Biochemist: The target is a CAP domain-containing protein from Clostridium perfringens.

Target sequence: PSQKEEQKEEVKPVEPAKPVEKPQEPKPVEKPQRTWEYQEGMTNQLWSEFNAYRQSKGLNALKWSGKYAGWTKTHCAEMAKKEDAFHGDYPEGGDVTGYNGSSMNANKILNQFKNSPQHNKNILDNELTEGACAVYKDSNGVYYFVIGFDY

Starting binder: QERTPEQEEIMKEKMRRFYRKVFFLAKKLIEKLKQGKLTLEEAKKKFEKRFFFTFWFTFGPDAGNSKYNIPLTEEDKKEIERIRDYFLEELKKQ

The predicted pose of the binder on its target:
């Protein structure tokens, strides 16, 4: 006997759906609350493009920092929660922050910082050594983003 | 125009954060001075540059219309300068 034995459930057979009275669709008792979700792929792409930009200017790539990853992710979530952008309360270092309601990708996020003169100076500081970044997208399609760094 | 109570609280928190960051910046530079890893002139240059960036990472605008972008008063600017001068003197005492 070579059959694979599967655990049978006593009532596994699909009882033919009673054509019967279809169940009432649940009334819409719960409205979805606004949500915001971490964008891991875009975060990784942003980090790669940020460092490529620095290297194109003859600067070092920053080392990805686990503490800044935690700090920027937490702070970016807070920005998304508050629907605003503002500097994080990190023990050290600094950041650049922003949000945008347009369709975004890592390149557009980086360009937003590059086209802001003070932000561009900050991300090209030649003494930076480590950092991280984070991107969130809310259920309304708004992106929130931060790059954090230290010397 | 006068600040709202919310704006005043935000600015107090920013000033506390700014002081804390400048304190740790100065502390690290003082440690390197004591270890002989920096000259006083090098430490002063690093302090001034990093003070400038700390100022921007605390008070500088992030988004154009953020409620956290509160204009500095003359009193705020004087406090910021007092903080800079205080820690610069601490560096010189080493």
């Amino acid at each position: 006997p070579s059959q694979k034995e599967e655990q049978k459930e006593e009532v596994k057979p699909v009882e033919p759906a009673k054509p019967v009275e279809k169940p009432q669709e649940p009334k819409p008792v719960e409205k979805p609350q606004r949500t915001w979700e971490y964008q891991e792929g875009m975060t990784n792409q942003l980090w790669s493009e940020f460092n490529a930009y620095r290297q194109s200017k003859g600067l070092n790539a920053l080392k990805w920092s686990g503490k800044y990853a935690g700090w920027t992710k937490t702070h970016c979530a807070e920005m998304a929660k508050k629907e605003d952008a503002f500097h994080g309360d990190y023990p050290e270092g600094g950041d650049v922050t922003g949000y945008n309601g347009s369709s975004m990708n890592a390149n557009k996020i980086l360009n937003q910082f590059k086209n802001s003169p003070q932000h561009n100076k900050n991300i090209l500081d030649n003494e930076l050594t480590e950092g991280a970044c984070a991107v969130y997208k809310d259920s309304n399609g708004v992106y929130y983003f931060v790059i954090g760094f230290d010397y | 125009q006068e600040r709202t109570p919310e704006q005043e609280e935000i600015m107090k928190e920013k000033m506390r954060r700014f002081y804390r960051k400048v304190f740790f910046l100065a502390k690290k530079l003082i440690e390197k001075l004591k270890q002989g890893k920096l000259t006083l002139e090098e430490a002063k240059k690093k302090f001034e540059k990093r003070f400038f960036f700390t100022f921007w990472f605390t008070f500088g605008p992030d988004a154009g219309n953020s409620k956290y972008n509160i204009p500095l008063t003359e009193e705020d600017k004087k406090e910021i300068e007092r903080i800079r001068d205080y820690f610069l003197e601490e560096l010189k005492k080493q």

All structures and effects discussed here come from computational predictions, not measurements.

The first design combines F57S and G60T. Binder Phe57 packs against target Gly94, Asn122 and Phe149, while Gly60's backbone hydrogen-bonds to target His87. Is it a stronger or weaker binder?

Structural biologist: Neither, it is predicted to be about on par, so the start remains our reference. Ser57 touches His87 instead, and Thr60 keeps the backbone bond. New helix 1 contacts with target Asp89, Pro91 and Glu92 may offset the lost ring.

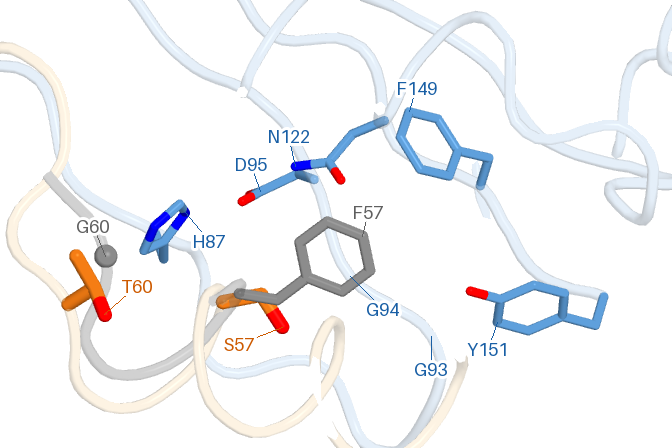
F57S and G60T near target His87, Gly94, Asn122 and Phe149, with old side chains gray, new ones orange and target residues blue. The close-ups each come from a single predicted structure, whose polar contacts are dashed; only those that persist from model to model count as bonds in the text.

Biochemist: Binder Tyr19, in helix 1, has no steady target contact. If we introduce Y19E, should we expect improvement?

Structural biologist: No, expect a decline. Glu19 makes no steady contact either, and binder Asp62 loses its bond to the backbone of target His87. The cause is unclear, though the tyrosine may support the binder's fold.

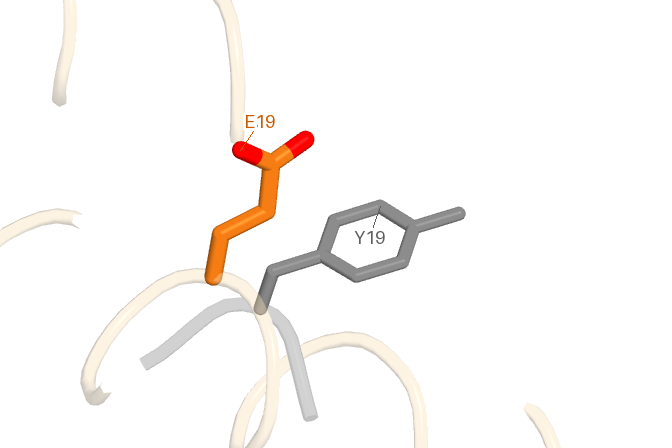
Y19E, with no target residue close enough to draw.

Biochemist: In the binder's loop, Ser66 hydrogen-bonds to target Asp84 and Ala85, while Tyr68 bonds to Lys82 and rests on Asp84 and Phe86. What's the likely effect of S66H with Y68I?

Structural biologist: Likely a loss in binding. His66 only grazes Asp84 and Ala85, and Ile68 has no stable partner. Either mutation could loosen the hold on this target loop.

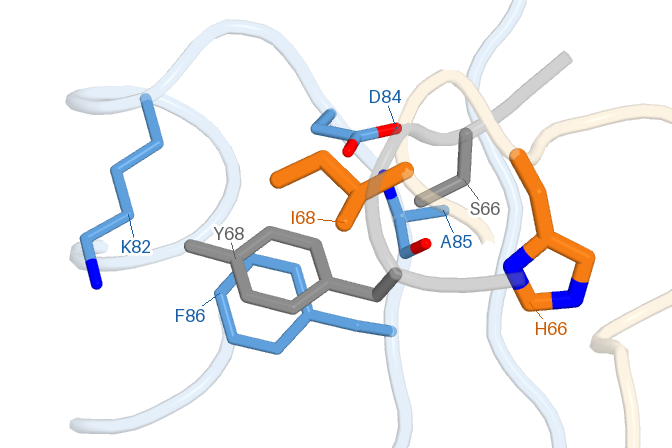
S66H and Y68I beside target Lys82, Asp84, Ala85 and Phe86.

Biochemist: Binder Arg17 lies against target Asp89, and Phe57 against Gly94, Asn122 and Phe149. Is R17N with F57L likely to hurt the interaction?

Structural biologist: Yes, it is predicted to. Both replacements keep those partners, and Leu57 adds target Asp95 and a backbone bond to His87, while binder Trp56 loses its own bond to His87. These contacts don't readily explain the decline.

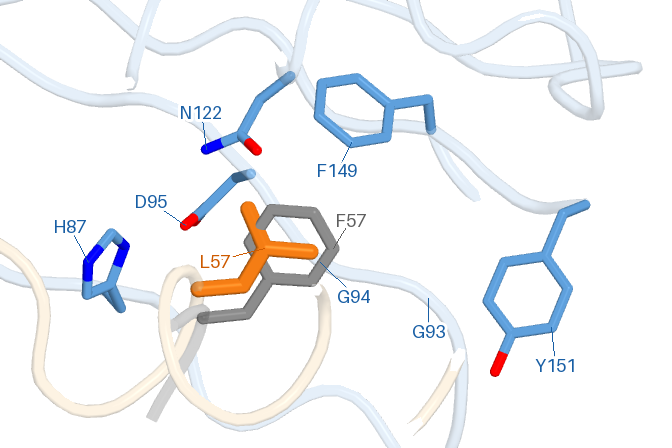
F57L among target His87, Gly94, Asp95, Asn122 and Phe149.

Biochemist: Binder Asp62 packs on target Phe86 and His87 and hydrogen-bonds to His87 and Thr97. Tyr68 meets Lys82, Asp84 and Phe86. What would D62Y with Y68H do to binding strength?

Structural biologist: Weaken it greatly, by prediction. Tyr62 reaches target Ala85 but gives up Thr97, His68 keeps only Phe86, and binder Gly60 loses its bond to His87. A bulky ring at 62 may displace the loop, although the loss at 68 could matter as much.

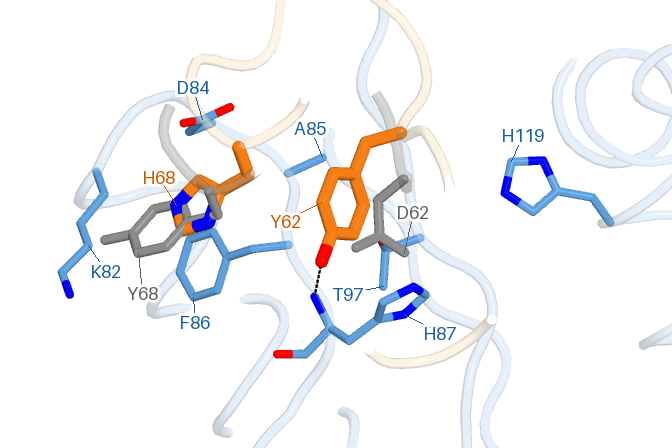
D62Y and Y68H near target Lys82, Asp84, Phe86, His87 and Thr97.

Biochemist: Binder Ser66 bonds to target Asp84 and the Ala85 backbone. How does S66G alone affect the thermodynamic favourability of binding?

Structural biologist: It goes down in the prediction. Gly66 holds neither partner. Binder Asn65 picks up Asp84, but the backbone bonds from Gly60 and Lys67 to the target disappear. The serine hydroxyl probably pins the loop, which glycine would also make more flexible.

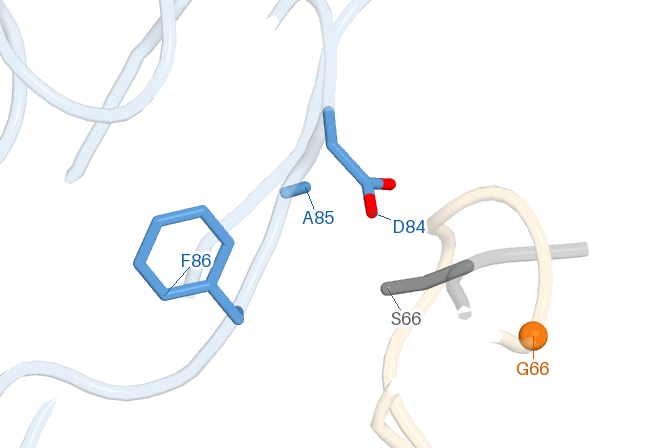
S66G beside target Asp84, Ala85 and Phe86.

Biochemist: Binder Arg20 forms a salt bridge with target Asp89 and bonds to the Tyr90 backbone. Is R20G stronger or weaker than the reference?

Structural biologist: Neither, the prediction is about level. Both interactions vanish, which suggests they contribute little, as is common for salt bridges that compete with water. The reference stays.

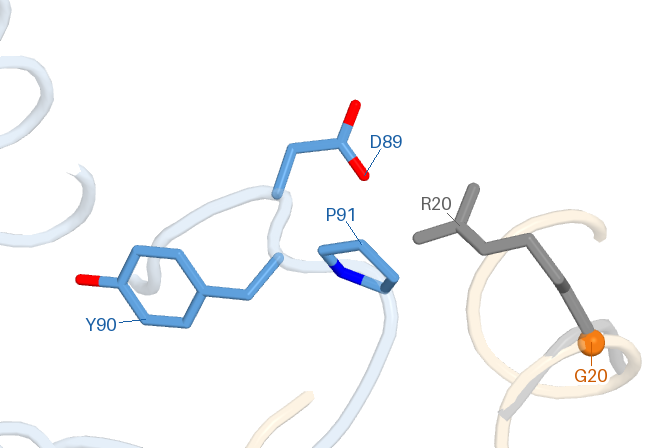
R20G near target Asp89, Tyr90 and Pro91.

Biochemist: In the binder's loop, Pro61 just brushes target His87 and His119, and Asn65 has no steady partner. Should P61D with N65P improve binding?

Structural biologist: Yes, improvement is expected, and this becomes the reference. Pro65's backbone hydrogen-bonds to target Tyr99, which binder Ala63 no longer packs against, while Asp61 makes no steady contact. Moving the proline may favor a better-fitting loop shape, but neither mutation can be credited alone.

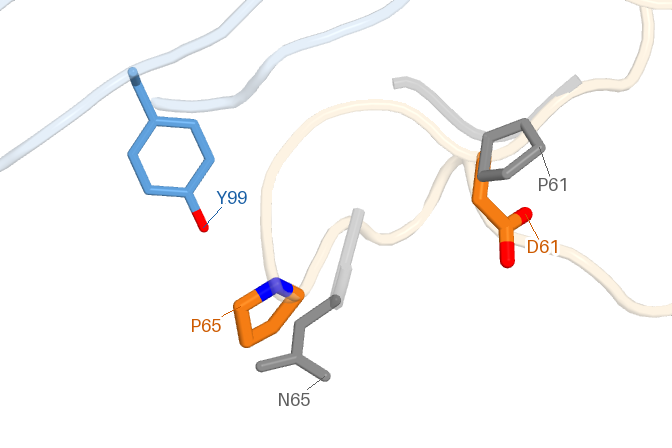
P61D and N65P, with target Tyr99.

Biochemist: In helix 2 of this reference, Lys49 forms a salt bridge with target Asp125 and bonds to Asn126, while Phe53 packs on Asp125 and Tyr151. What's the likely effect of K49H with F53M?

Structural biologist: Likely a gain in binding, so both carry forward. His49 hydrogen-bonds to Asp125 and lies against target Glu127. Met53 keeps the old packing and adds Asn122, and binder Asp61's backbone now bonds to target His119. Flexible methionine may settle better here, though histidine could equally be responsible.

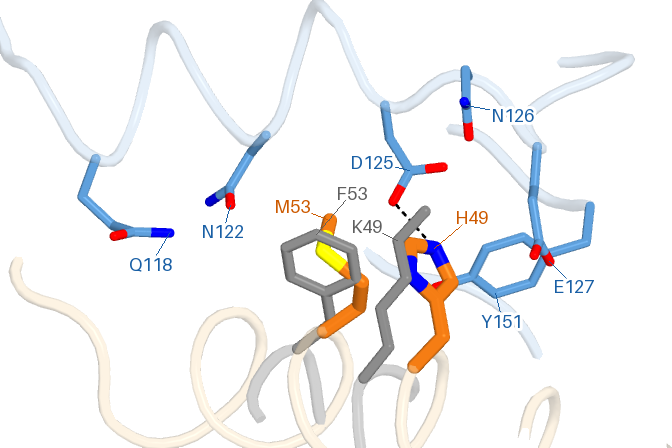
K49H and F53M near target Asn122, Asp125, Asn126, Glu127 and Tyr151.

Biochemist: Binder Arg17 now bonds to the backbones of target His87 and Gly88 and packs on Asp89. Is R17I likely to hurt?

Structural biologist: No, the predicted interaction stays about the same, and we keep arginine. Ile17 retains only the packing, but binder Arg16 forms a salt bridge with Asp89, so neighbors may compensate.

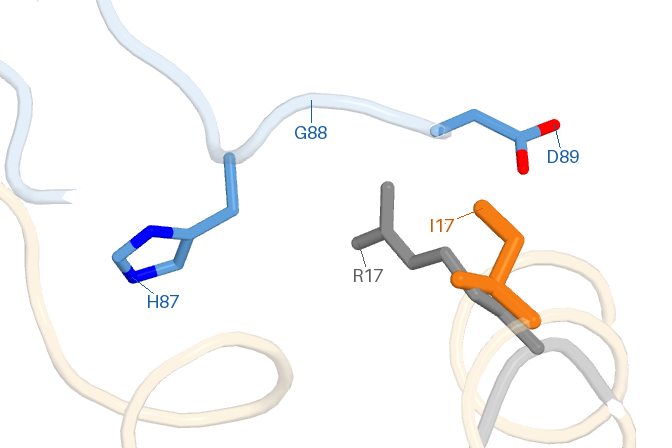
R17I beside target His87, Gly88 and Asp89.

Biochemist: Binder Asp61 has its backbone bond to target His119, and Tyr68 rests on Asp84 and Phe86. What would you expect from D61H with Y68I?

Structural biologist: Probably much weaker binding. Neither new residue holds the target steadily. Every design replacing Tyr68 so far declines, hinting that its broad ring matters, but the lost His119 bond may contribute.

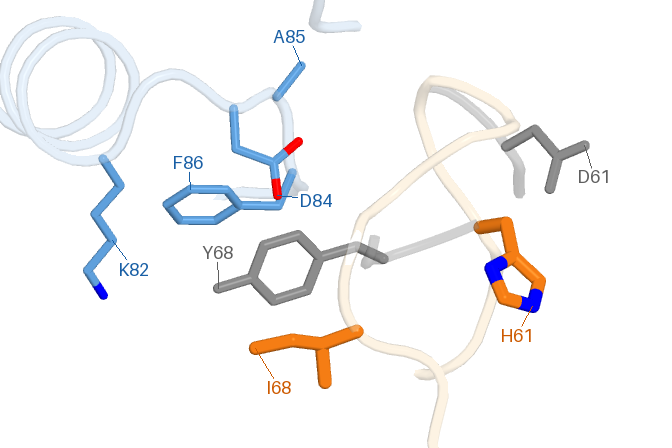
D61H and Y68I, with target Lys82, Asp84, Ala85 and Phe86.

Biochemist: Binder Arg20 pairs with target Asp89. Phe57 now covers Gly93, Gly94, Asn122 and Phe149, and its backbone bonds to His87. How do R20H and F57L together affect the favourability of binding?

Structural biologist: It falls sharply in the model. His20 scarcely reaches target Pro91, Leu57 leaves both glycines, and binder Arg17, Lys21 and Trp56 lose hydrogen bonds. Since removing Arg20 is tolerated in the starting design, leucine is the likelier cause, though that is an inference.

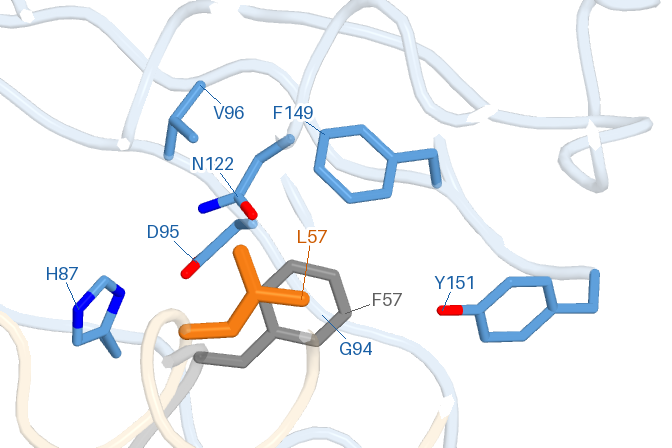
F57L near target His87, Gly94, Asn122 and Phe149.

Biochemist: Next are F57H, at that same glycine-lined patch, and P65L, where the binder's proline bonds through its backbone to target Tyr99. Stronger or weaker?

Structural biologist: Weaker, as modelled. His57 keeps target His87, Gly94 and Phe149 but loses Gly93 and Asn122, and Leu65 lets go of Tyr99. A more polar ring or a less constrained loop could each be at fault.

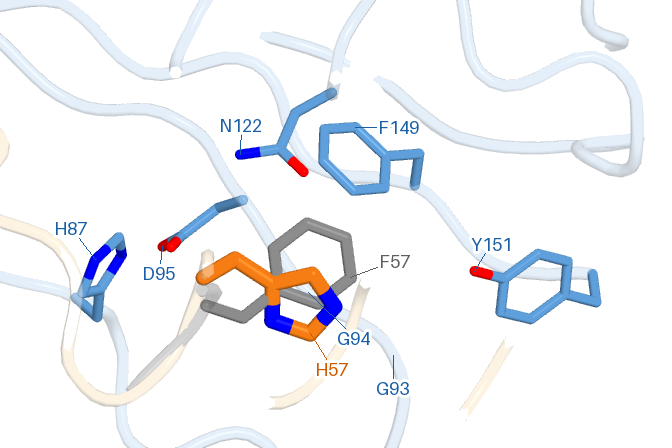
F57H among target His87, Gly93, Gly94, Asn122 and Phe149.

Biochemist: Binder Arg50 forms a salt bridge with target Glu127 and packs on Tyr151, and Phe57 still covers its patch. Should R50L with F57A improve things?

Structural biologist: No, expect no meaningful change, so the reference stands. Leu50 keeps Tyr151, and Ala57 makes only glancing contacts. Binder Met53 reaches target Phe149 and Thr54 bonds to Tyr151. As with serine, a small residue at 57 may leave room for compensating contacts.

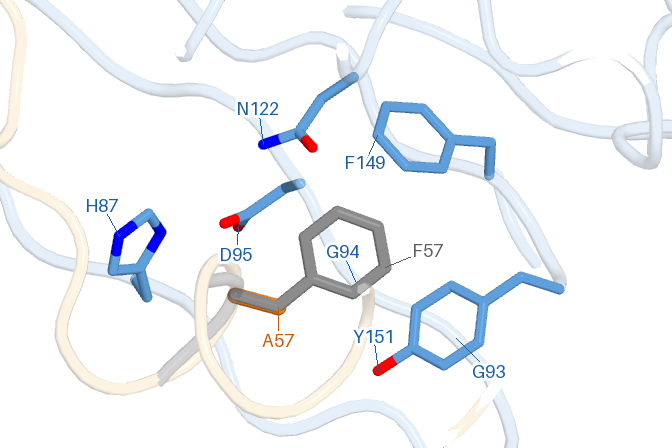
F57A near target His87, Gly94, Asp95, Phe149 and Tyr151.

Biochemist: Binder Trp56, in helix 2, packs on target Gln118 and bonds through its backbone to His87. What's the likely effect of W56P?

Structural biologist: Likely a large loss in binding. Pro56 only skims His87, and binder Asp61, Asp62 and Ala63 lose contacts with target His119, Phe86 and Thr97, respectively. Besides removing the large ring, proline probably distorts the helix and misplaces the following loop.

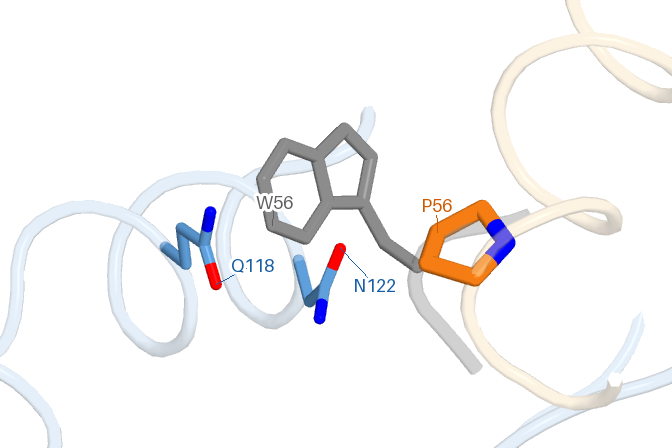
W56P beside target Gln118 and Asn122.

Biochemist: With binder Phe57 on target Gly93, Gly94, Asn122 and Phe149, and Tyr68 on Asp84 and Phe86, is F57V with Y68M likely to hurt?

Structural biologist: Yes, badly, according to the prediction. Val57 packs only on Gly94, though its backbone still bonds to His87, and Met68 keeps only Phe86. Branched valine is a poor helix former and methionine lacks tyrosine's flat face, so either might be responsible.

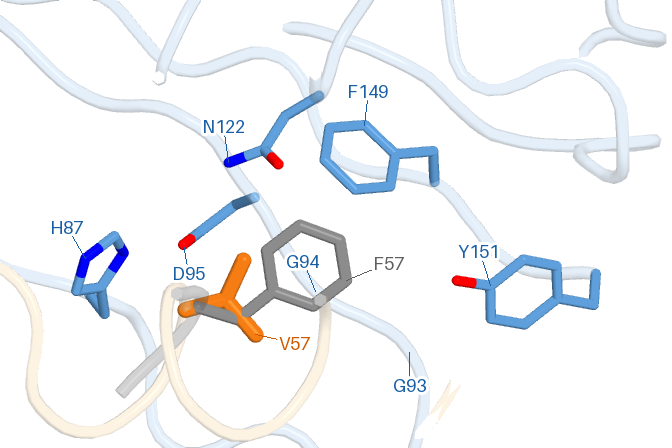
F57V near target His87, Gly94, Asn122 and Phe149.

Biochemist: In helix 1, binder Arg20 pairs with target Asp89 and Phe24 leans on Glu92. What would R20N with F24Y do to binding strength?

Structural biologist: Probably nothing, and neither is kept. Asn20 loses the salt bridge, while Tyr24 adds a hydrogen bond to Glu92. The changes might cancel, or both might simply matter little, as R20G suggests for position 20.

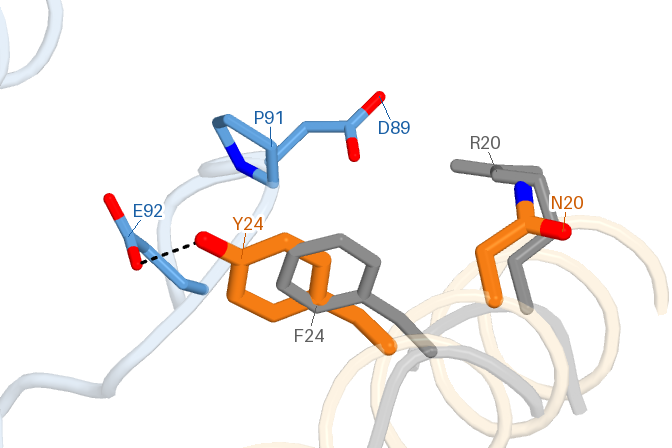
R20N and F24Y near target Asp89, Pro91 and Glu92.

Biochemist: In the reference, binder Asp62 packs on target Ala85 and Phe86 and hydrogen-bonds to Thr97. How does D62V affect the favourability of binding?

Structural biologist: It is predicted to go up, making this the new reference. Val62 trades the hydrogen bond for packing against Ala85, Phe86, His87 and Thr97. It probably fills the site without the cost of stripping water from a charge, whereas the earlier tyrosine may be too bulky.

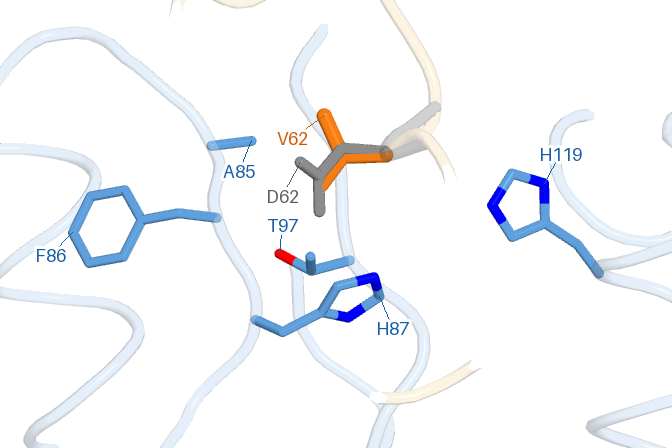
D62V among target Ala85, Phe86, His87, Thr97 and His119.

Biochemist: Which design is best overall?

Structural biologist: That one, carrying K49H, F53M, P61D, D62V and N65P. It is predicted to bind far better than the start, with a confidently modelled interface.

Final binder: QERTPEQEEIMKEKMRRFYRKVFFLAKKLIEKLKQGKLTLEEAKKKFEHRFFMTFWFTFGDVAGPSKYNIPLTEEDKKEIERIRDYFLEELKKQ

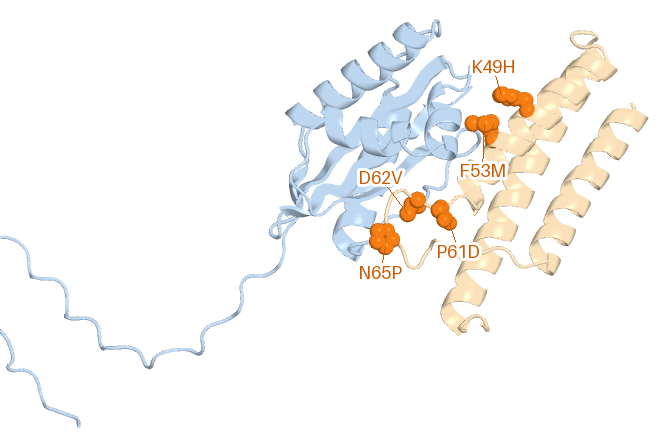
The final complex, with the target pale blue, the binder pale orange and side chains that differ from the start as orange spheres.

Biochemist: What does this target want from a binder?

Structural biologist: The predictions favor a well-shaped binder loop along target Asp84 to His87, Thr97 and Tyr99. That means a compact hydrophobic residue such as valine at 62, serine's hydroxyl at 66 and probably tyrosine at 68, although Tyr68 is never changed alone. Asp61 and Pro65 are favored as a pair, meeting the target through their backbones.

In helix 2, they favor Trp56 against target Gln118, and His49 with Met53 near target Asn122 to Glu127. At 57, phenylalanine is the safest choice. Designs with alanine or serine hold level and those with leucine, valine or histidine decline, always alongside another mutation.

Binder Arg17 and Arg20, facing target Asp89, look individually replaceable. The predictions argue against proline at 56, glycine at 66, possibly bulk at 62, and glutamate at 19, even though that position has no steady contact with the target.